User: What surface does this nanobody cover on its target, a helix-turn-helix domain-containing protein from Lactobacillus?

Target: MPIEERLEKTQKEIESEIRIAMLEKDTTQSQLAEDLNLSKNVVSEAVRGYNTPRAKKARKKIRRWLGMEESNE

Starting nanobody: QVQLVESGGGLVQPGGRLRLSCAASGFTFSGYVLQWYRQSPGTERELVAAIGRTGTRTDYGDSVKGRFTISRDNAKTTVYLEMNSLKPEDTATYYCSAYRFFRPYWGRGTQVTVSS

Predicted complex (target, then binder):
């Protein structure tokens, strides 16, 4: 498969995992932004799997908050 | 023992409807997010719909929004997928899944075929 298609699927996989974890914790992107002291735009970028430094940093906080990365880190 | 058993699949014409059911046992159903995934030969499995523990929050894949509805009945330990306006592109094996803390359980799948 072309590398671009694999990257697209990876971003969709990231987004699906986070959205399912958000349903598990009964939370929303707005609530995450408030709880983690992040802007709504940064949370949206993080959830959508963007590879910018700020999106990656925010996504790590979001995943840890949602219990997706086994809380130590 | 955990079990997820899908039913309600079949052959249907384009524009038709089907209702899938997934009966669950062996775990505390109300504590899990329920999902439907689908997979066609030669493609990767994709999320179709997901529903939160209480049933008040749902999420849908873009290609099925407005046509499919996920619901759950915690008393009957069953999750449903109401499928309307079916298209040939919806042809796939549909899998029920229950998710909590990186521990997904999967059903065996039910075939949905949309063809003239």
């Amino acid at each position: 498969m072309p590398i671009e298609e694999r990257l697209e699927k990876t971003q969709k996989e990231i987004e699906s995992e986070i959205r399912i974890a958000m349903l598990e914790k009964d939370t929303t992107q707005s609530q995450l932004a408030e709880d983690l002291n992040l802007s709504k735009n940064v949370v949206s970028e993080a959830v959508r799997g963007y590879n910018t430094p700020r999106a990656k940093k925010a996504r790590k906080k979001i995943r840890r908050w949602l219990g997706m990365e086994e809380s130590n880190e | 023992q955990v079990q997820l058993v899908e039913s309600g699949g079949g052959l249907v014409q384009p524009g038709g409807r089907l209702r899938l059911s997934c009966a669950a046992s062996g775990f505390t159903f109300s504590g899990y997010v329920l999902q439907w995934y689908r997979q066609s030969p030669g493609t990767e499995r994709e999320l179709v719909a997901a529903i939160g523990r209480t049933g008040t929050r749902t999420d849908y894949g873009d290609s099925v929004k407005g046509r499919f509805t996920i619901s759950r009945d915690n008393a009957k330990t069953t999750v449903y997928l109401e499928m309307n306006s079916l298209k040939p592109e919806d042809t796939a094996t549909y899998y029920c899944s229950a998710y909590r803390f990186f521990r997904p359980y999967w059903g065996r799948g039910t075939q949905v075929t949309v063809s003239s």

Advisor: It covers one face of a helix and the neighbouring loops. The target's Ile20 and Leu23 form a hydrophobic patch, bordered by charged Arg19, Glu24 and Asp26. Numbering is sequential along each chain, with no antibody scheme.

All structures and outcomes here are computed predictions of the interface, not measurements. Each round is compared with the template, the best design so far.

User: What does p.Val33Glu/p.Arg53Tyr do to the nanobody?

Advisor: It is predicted to bind worse. Val33 in CDR1 rests against the target's Leu23 and Glu24, and Arg53 in CDR2 hydrogen-bonds to the Glu24 backbone. The variant has no reliable placement. A new acid beside Glu24 may be repelled, but the two mutations cannot be judged separately.

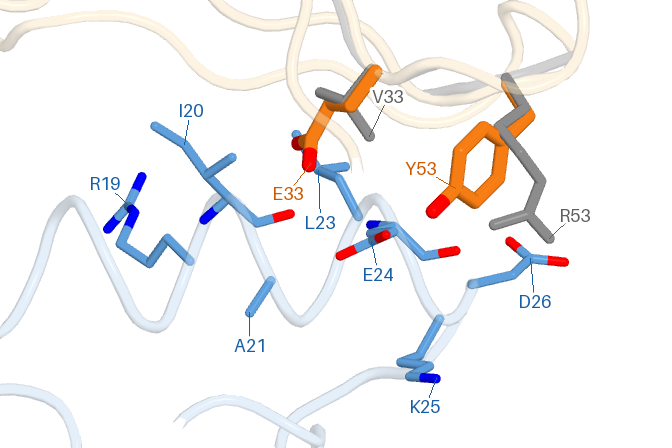
The p.Val33Glu/p.Arg53Tyr variant is overlaid on the template's pose near target Leu23 and Glu24, with old side chains gray, new ones orange and target residues blue. Dashes in these pictures mark polar contacts in a single prediction; only those that persist from model to model count as bonds in the text.

User: And p.Phe101Ser/p.Phe102Gly, in CDR3?

Advisor: Predicted binding is stronger, and this becomes the template. Ser101 keeps the backbone hydrogen bond to the target's Glu24 and adds one through its hydroxyl. Phe102 lay against the target's Gly67 and Met68, whereas glycine only grazes Gly67 and Glu69. The nanobody's Tyr99 also gains contact with Ala21 and Glu24. Shedding two rings may let the loop settle closer, though neither mutation can be credited alone.

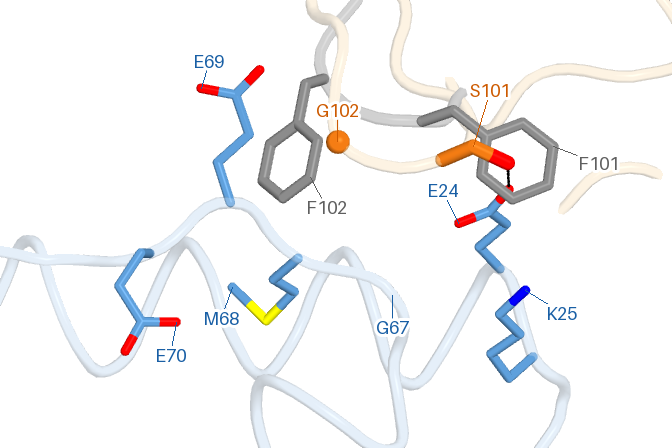
The p.Phe101Ser/p.Phe102Gly pair is shown with target Glu24, Gly67, Met68 and Glu69.

User: What about p.Ser101Phe/p.Gly102Ile?

Advisor: That is a much poorer predicted binder. The serine hydroxyl that bonds to the target's Glu24 is gone, and the binding geometry becomes uncertain. Branched isoleucine may restrict a loop that glycine leaves flexible, but its effect is not isolated.

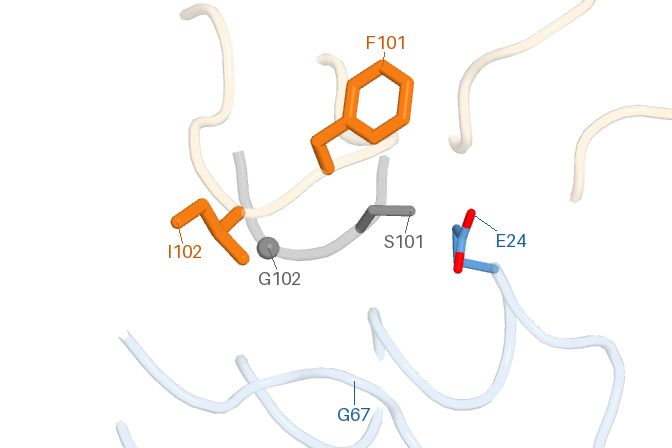
Target Glu24 and Gly67 appear beside p.Ser101Phe/p.Gly102Ile.

User: How does p.Gly52Tyr fare in CDR2?

Advisor: It is far less likely to bind, by the model. Gly52 just brushes the target's Leu23, and with tyrosine no dependable complex emerges. There is probably too little room for a ring.

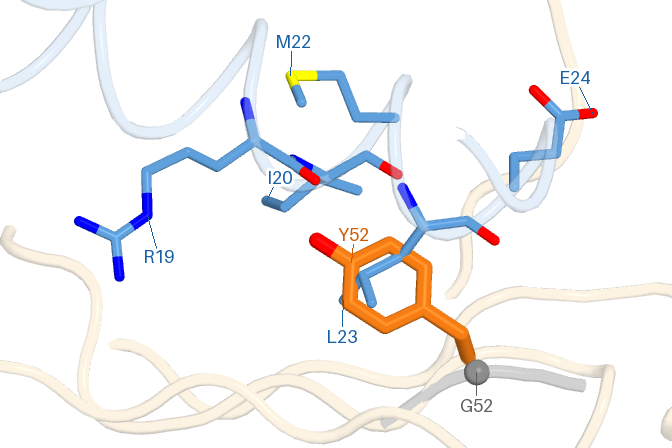
The p.Gly52Tyr variant is laid onto the template's pose by target Leu23.

User: What happens with p.Tyr99Lys?

Advisor: Predicted binding is weaker. Tyr99 in CDR3 lies across the target's Ile20, Ala21 and Glu24, while the lysine variant cannot be positioned with confidence. Lysine could in principle pair with Glu24, but its thin chain probably replaces little of the ring's broad surface.

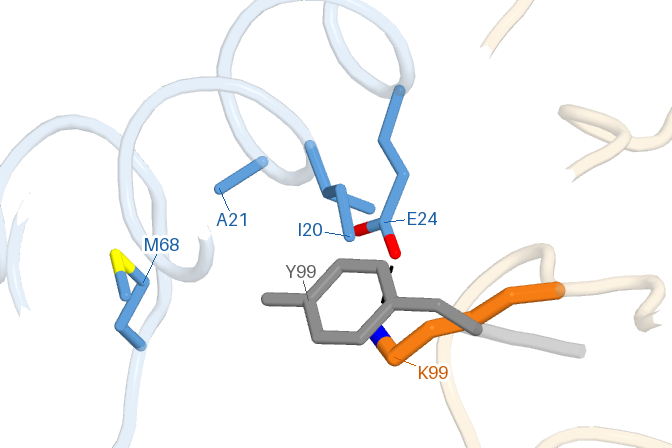
Here p.Tyr99Lys is drawn with target Ile20, Ala21 and Glu24.

User: And p.Tyr99Pro?

Advisor: It is predicted to bind far worse, with no trustworthy fit to the target. Proline likely cannot span the surface that tyrosine covers, and may also distort the base of CDR3.

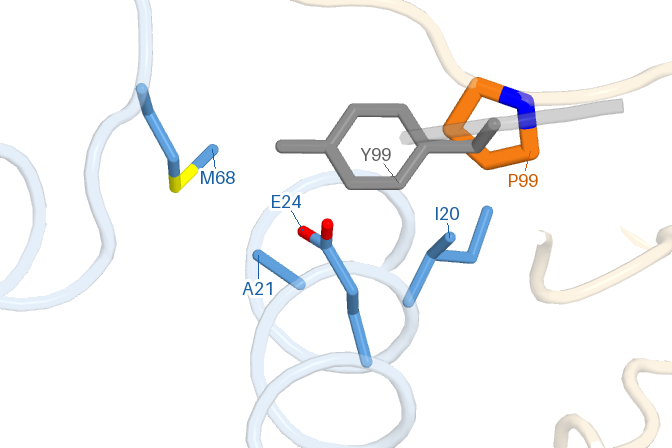
The p.Tyr99Pro variant is superimposed on the template's pose near target Ile20, Ala21 and Glu24.

User: What does p.Gly52Phe give?

Advisor: A far poorer predicted binder. The light touch on the target's Leu23 again gives way to an unresolved arrangement. Phenylalanine lacks tyrosine's hydroxyl, so bulk, or the loss of glycine's backbone freedom, is the likelier problem.

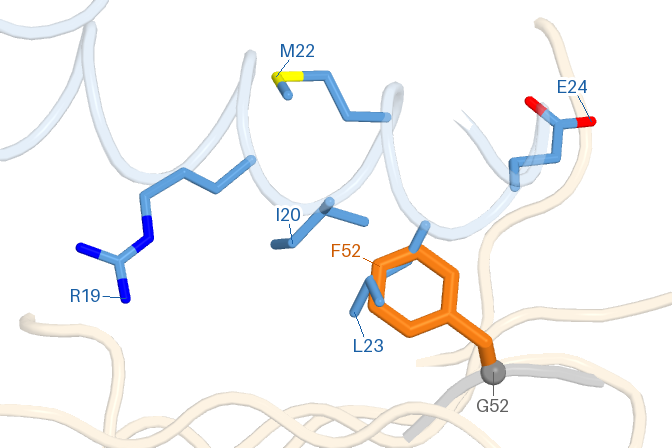
The p.Gly52Phe variant is overlaid on the template's pose beside target Leu23.

User: How about p.Ala50Tyr/p.Ser101Val?

Advisor: Predicted binding is much weaker. Ala50 in CDR2 sits at the edge of contact with the target's Ile20 and Leu23, and Ser101 bonds to Glu24. The variant's position is uncertain. Tyrosine may crowd the patch, and valine has no hydroxyl, but their shares are unknown.

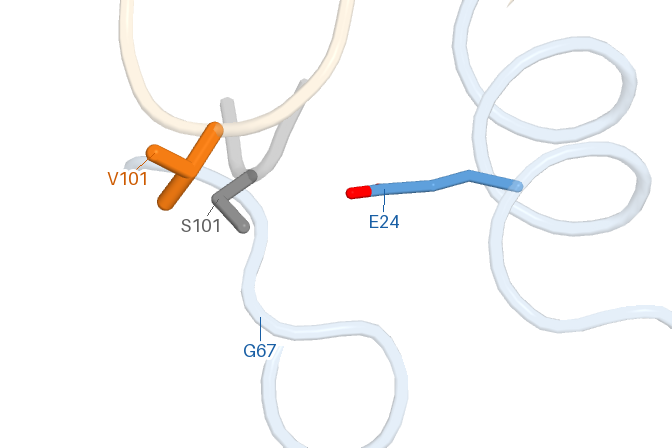
The p.Ser101Val mutation is shown on the template's pose with target Glu24 and Gly67.

User: What comes of p.Arg53Lys?

Advisor: It is a better predicted binder and becomes the template. In the preceding template, Arg53 only skims the target's Glu24, and lysine does the same. Both are positive, which suits an acidic neighbour, but the contacts do not explain the gain.

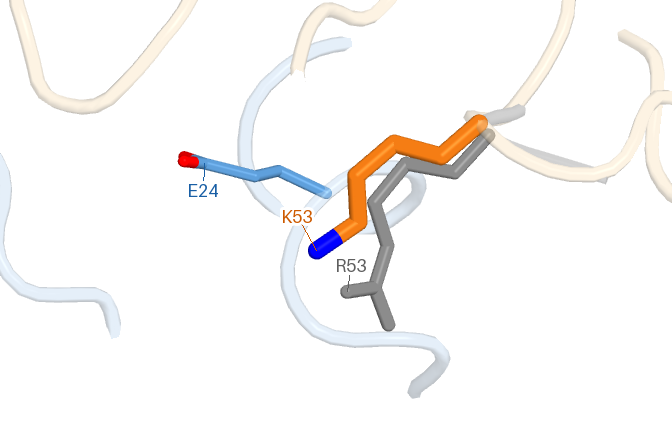
Target Glu24 is drawn beside p.Arg53Lys.

User: And p.Pro104Phe, further along CDR3?

Advisor: It is predicted to bind far better, and is carried into the template. Proline makes no consistent contact with the target, whereas phenylalanine reaches Glu17 and Ile20. The ring probably buries more of Ile20 along with the nonpolar stem of Glu17.

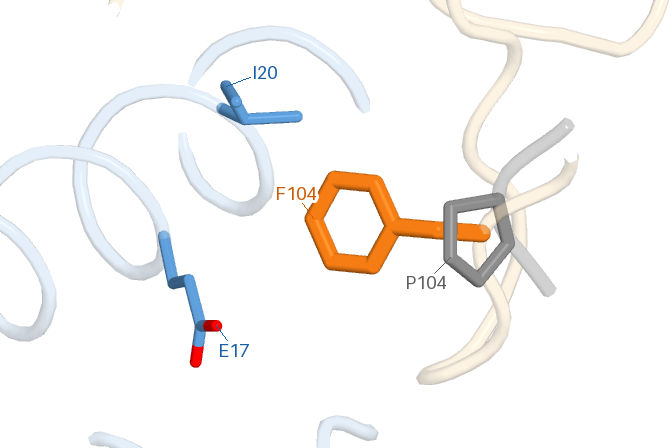
The p.Pro104Phe mutation appears with target Glu17 and Ile20.

User: What does p.Tyr99Leu do?

Advisor: The variant is much less likely to bind, by the model. Leucine still meets the target's Ile20 and Glu24 but misses Ala21. The nanobody also loses hydrogen bonds from Arg57 to the Asp26 backbone and from the Ser101 side chain to Glu24. Together with lysine and proline, this suggests that tyrosine's size and flat shape help seat the interface, and hydrophobicity alone is not enough.

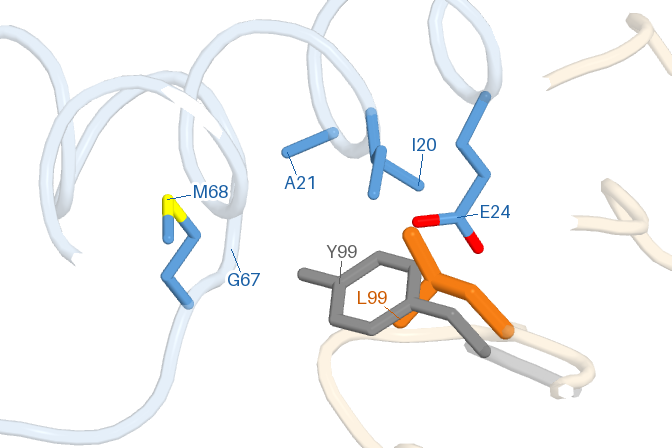
Here p.Tyr99Leu is shown against target Ile20, Ala21 and Glu24.

User: How does p.Ala50Val turn out?

Advisor: Predicted binding is far weaker. Alanine lightly touches the target's Ile20 and Leu23, while valine leaves the complex poorly defined. Although valine suits hydrophobic neighbours chemically, even two extra methyl groups seem too much for this space.

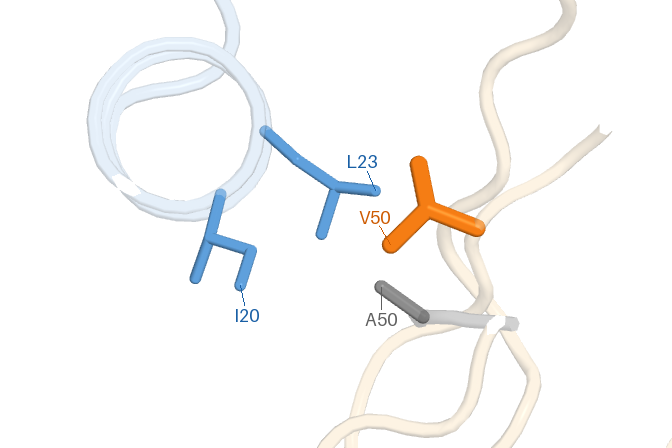
Target Ile20 and Leu23 are drawn with p.Ala50Val.

User: And p.Ala50Phe/p.Arg100Trp?

Advisor: That pair is predicted to bind much worse, and no credible arrangement appears. Arg100 in CDR3 has only marginal contact with the target's Glu24. Crowding at nanobody position 50 would fit the valine and tyrosine results, but tryptophan may contribute too.

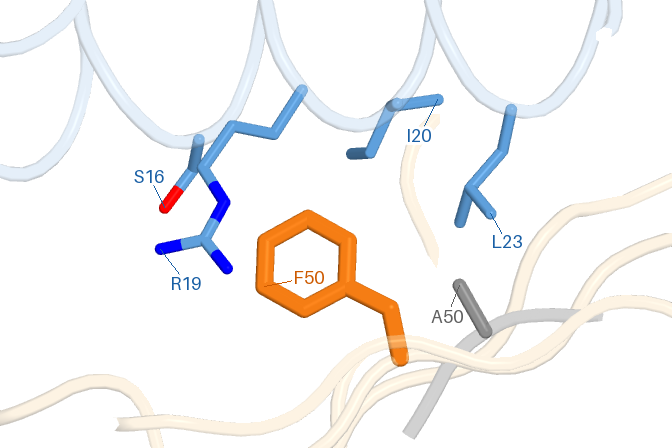
The p.Ala50Phe mutation is shown near target Ser16, Arg19, Ile20 and Leu23.

User: What about p.Arg57Asn, in CDR2?

Advisor: Predicted binding is about the same, so the template keeps arginine. Arg57 leans on the target's Leu23 and Asp26, forms a salt bridge with Asp26, and hydrogen-bonds to the backbones of Asp26 and Thr27. Asparagine only hydrogen-bonds to Asp26. The contacts do not explain why so little changes, though exposed salt bridges often add little because water competes for the charges.

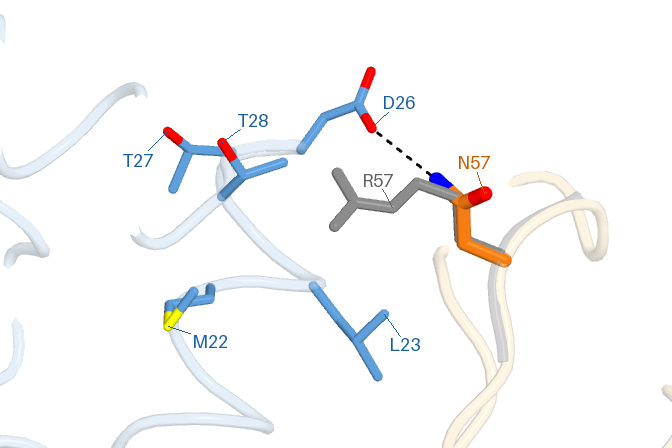
The p.Arg57Asn mutation appears with target Leu23, Asp26 and Thr27.

User: What follows from p.Val33Trp/p.Phe104Ile?

Advisor: It is a much poorer predicted binder. The template's Val33 nestles against the target's Ile20, Leu23 and Glu24, and Phe104 covers Glu17 and Ile20. The variant finds no convincing placement. Tryptophan may be too large and isoleucine too short, and either could be responsible.

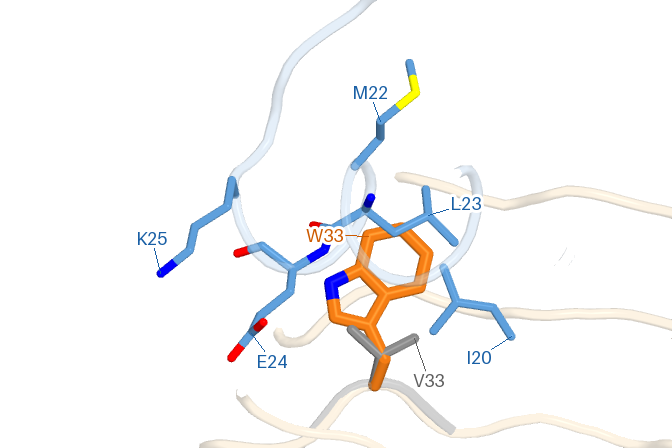
The p.Val33Trp mutation is laid onto the template's pose by target Ile20, Leu23 and Glu24.

User: And p.Ser101Phe/p.Phe104Pro?

Advisor: By the model, it is far less likely to bind. Phe101 retains only the backbone bond to the target's Glu24, Pro104 gives up Glu17 and Ile20, and the nanobody's Arg57 loses its bond to the Asp26 backbone. The earlier single mutation at 104 suggests that removing that ring explains much of the drop.

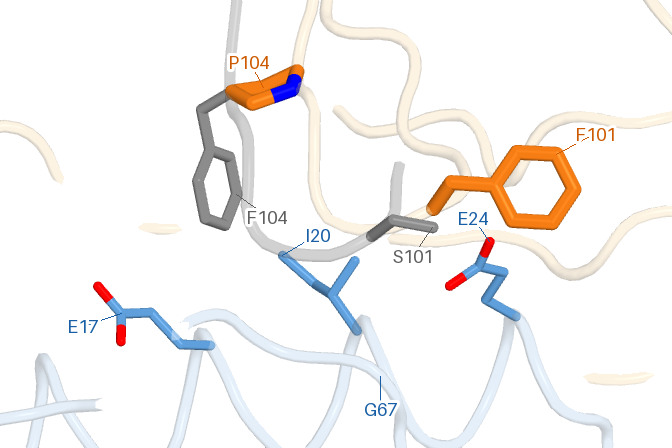
The p.Ser101Phe/p.Phe104Pro pair is drawn with target Glu17, Ile20, Glu24 and Gly67.

User: What does p.Ser101Arg do?

Advisor: It is predicted to bind about equally well, and serine stays. Arginine keeps the backbone hydrogen bond to the target's Glu24 but loses the side-chain one. The hydroxyl therefore seems dispensable, although arginine's charge might compensate near this acidic surface.

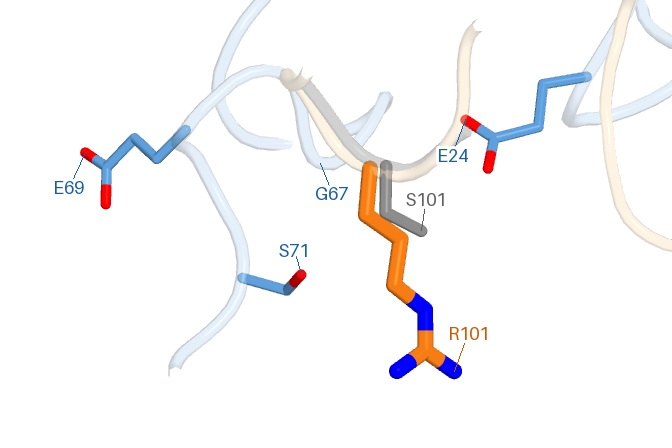
Here p.Ser101Arg is shown with target Glu24, Gly67 and Glu69.

User: Which design comes out best, and what does this target want from a binder?

Advisor: The best carries p.Arg53Lys/p.Phe101Ser/p.Phe102Gly/p.Pro104Phe. It is predicted to bind far better than the starting nanobody, with a confidently modelled interface.

Final nanobody: QVQLVESGGGLVQPGGRLRLSCAASGFTFSGYVLQWYRQSPGTERELVAAIGKTGTRTDYGDSVKGRFTISRDNAKTTVYLEMNSLKPEDTATYYCSAYRSGRFYWGRGTQVTVSS

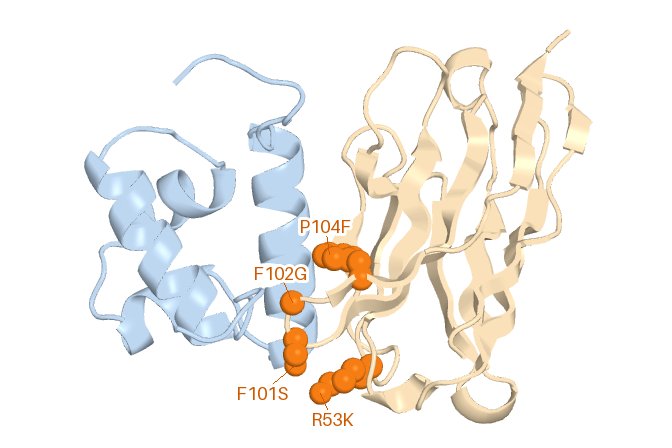
The whole final complex is shown with the target pale blue, the nanobody pale orange and side chains that differ from the start as orange spheres.

The predictions favor close coverage of the target's Ile20. The nanobody surrounds it with Val33, Gln35, Tyr37, Leu47, Tyr99 and Phe104, and the aromatic rings at 99 and 104 have the clearest support.

Around that core, the nanobody's Asp59 pairs with the target's Arg19 and its Glu46 with Lys12, while its Glu44 hydrogen-bonds to Thr10; none of these is tested by mutation. Nanobody position 57 accepts arginine or asparagine facing Asp26, and 53 favors lysine over arginine. Position 101 bonds to Glu24 through its backbone and accepts serine or arginine, with glycine next door at 102.

The predictions argue against enlarging the nanobody's Ala50, putting a ring at Gly52, or trading Tyr99 for lysine, proline or leucine. Charge or bulk at Val33 also looks unfavorable, though that evidence comes only from paired mutations.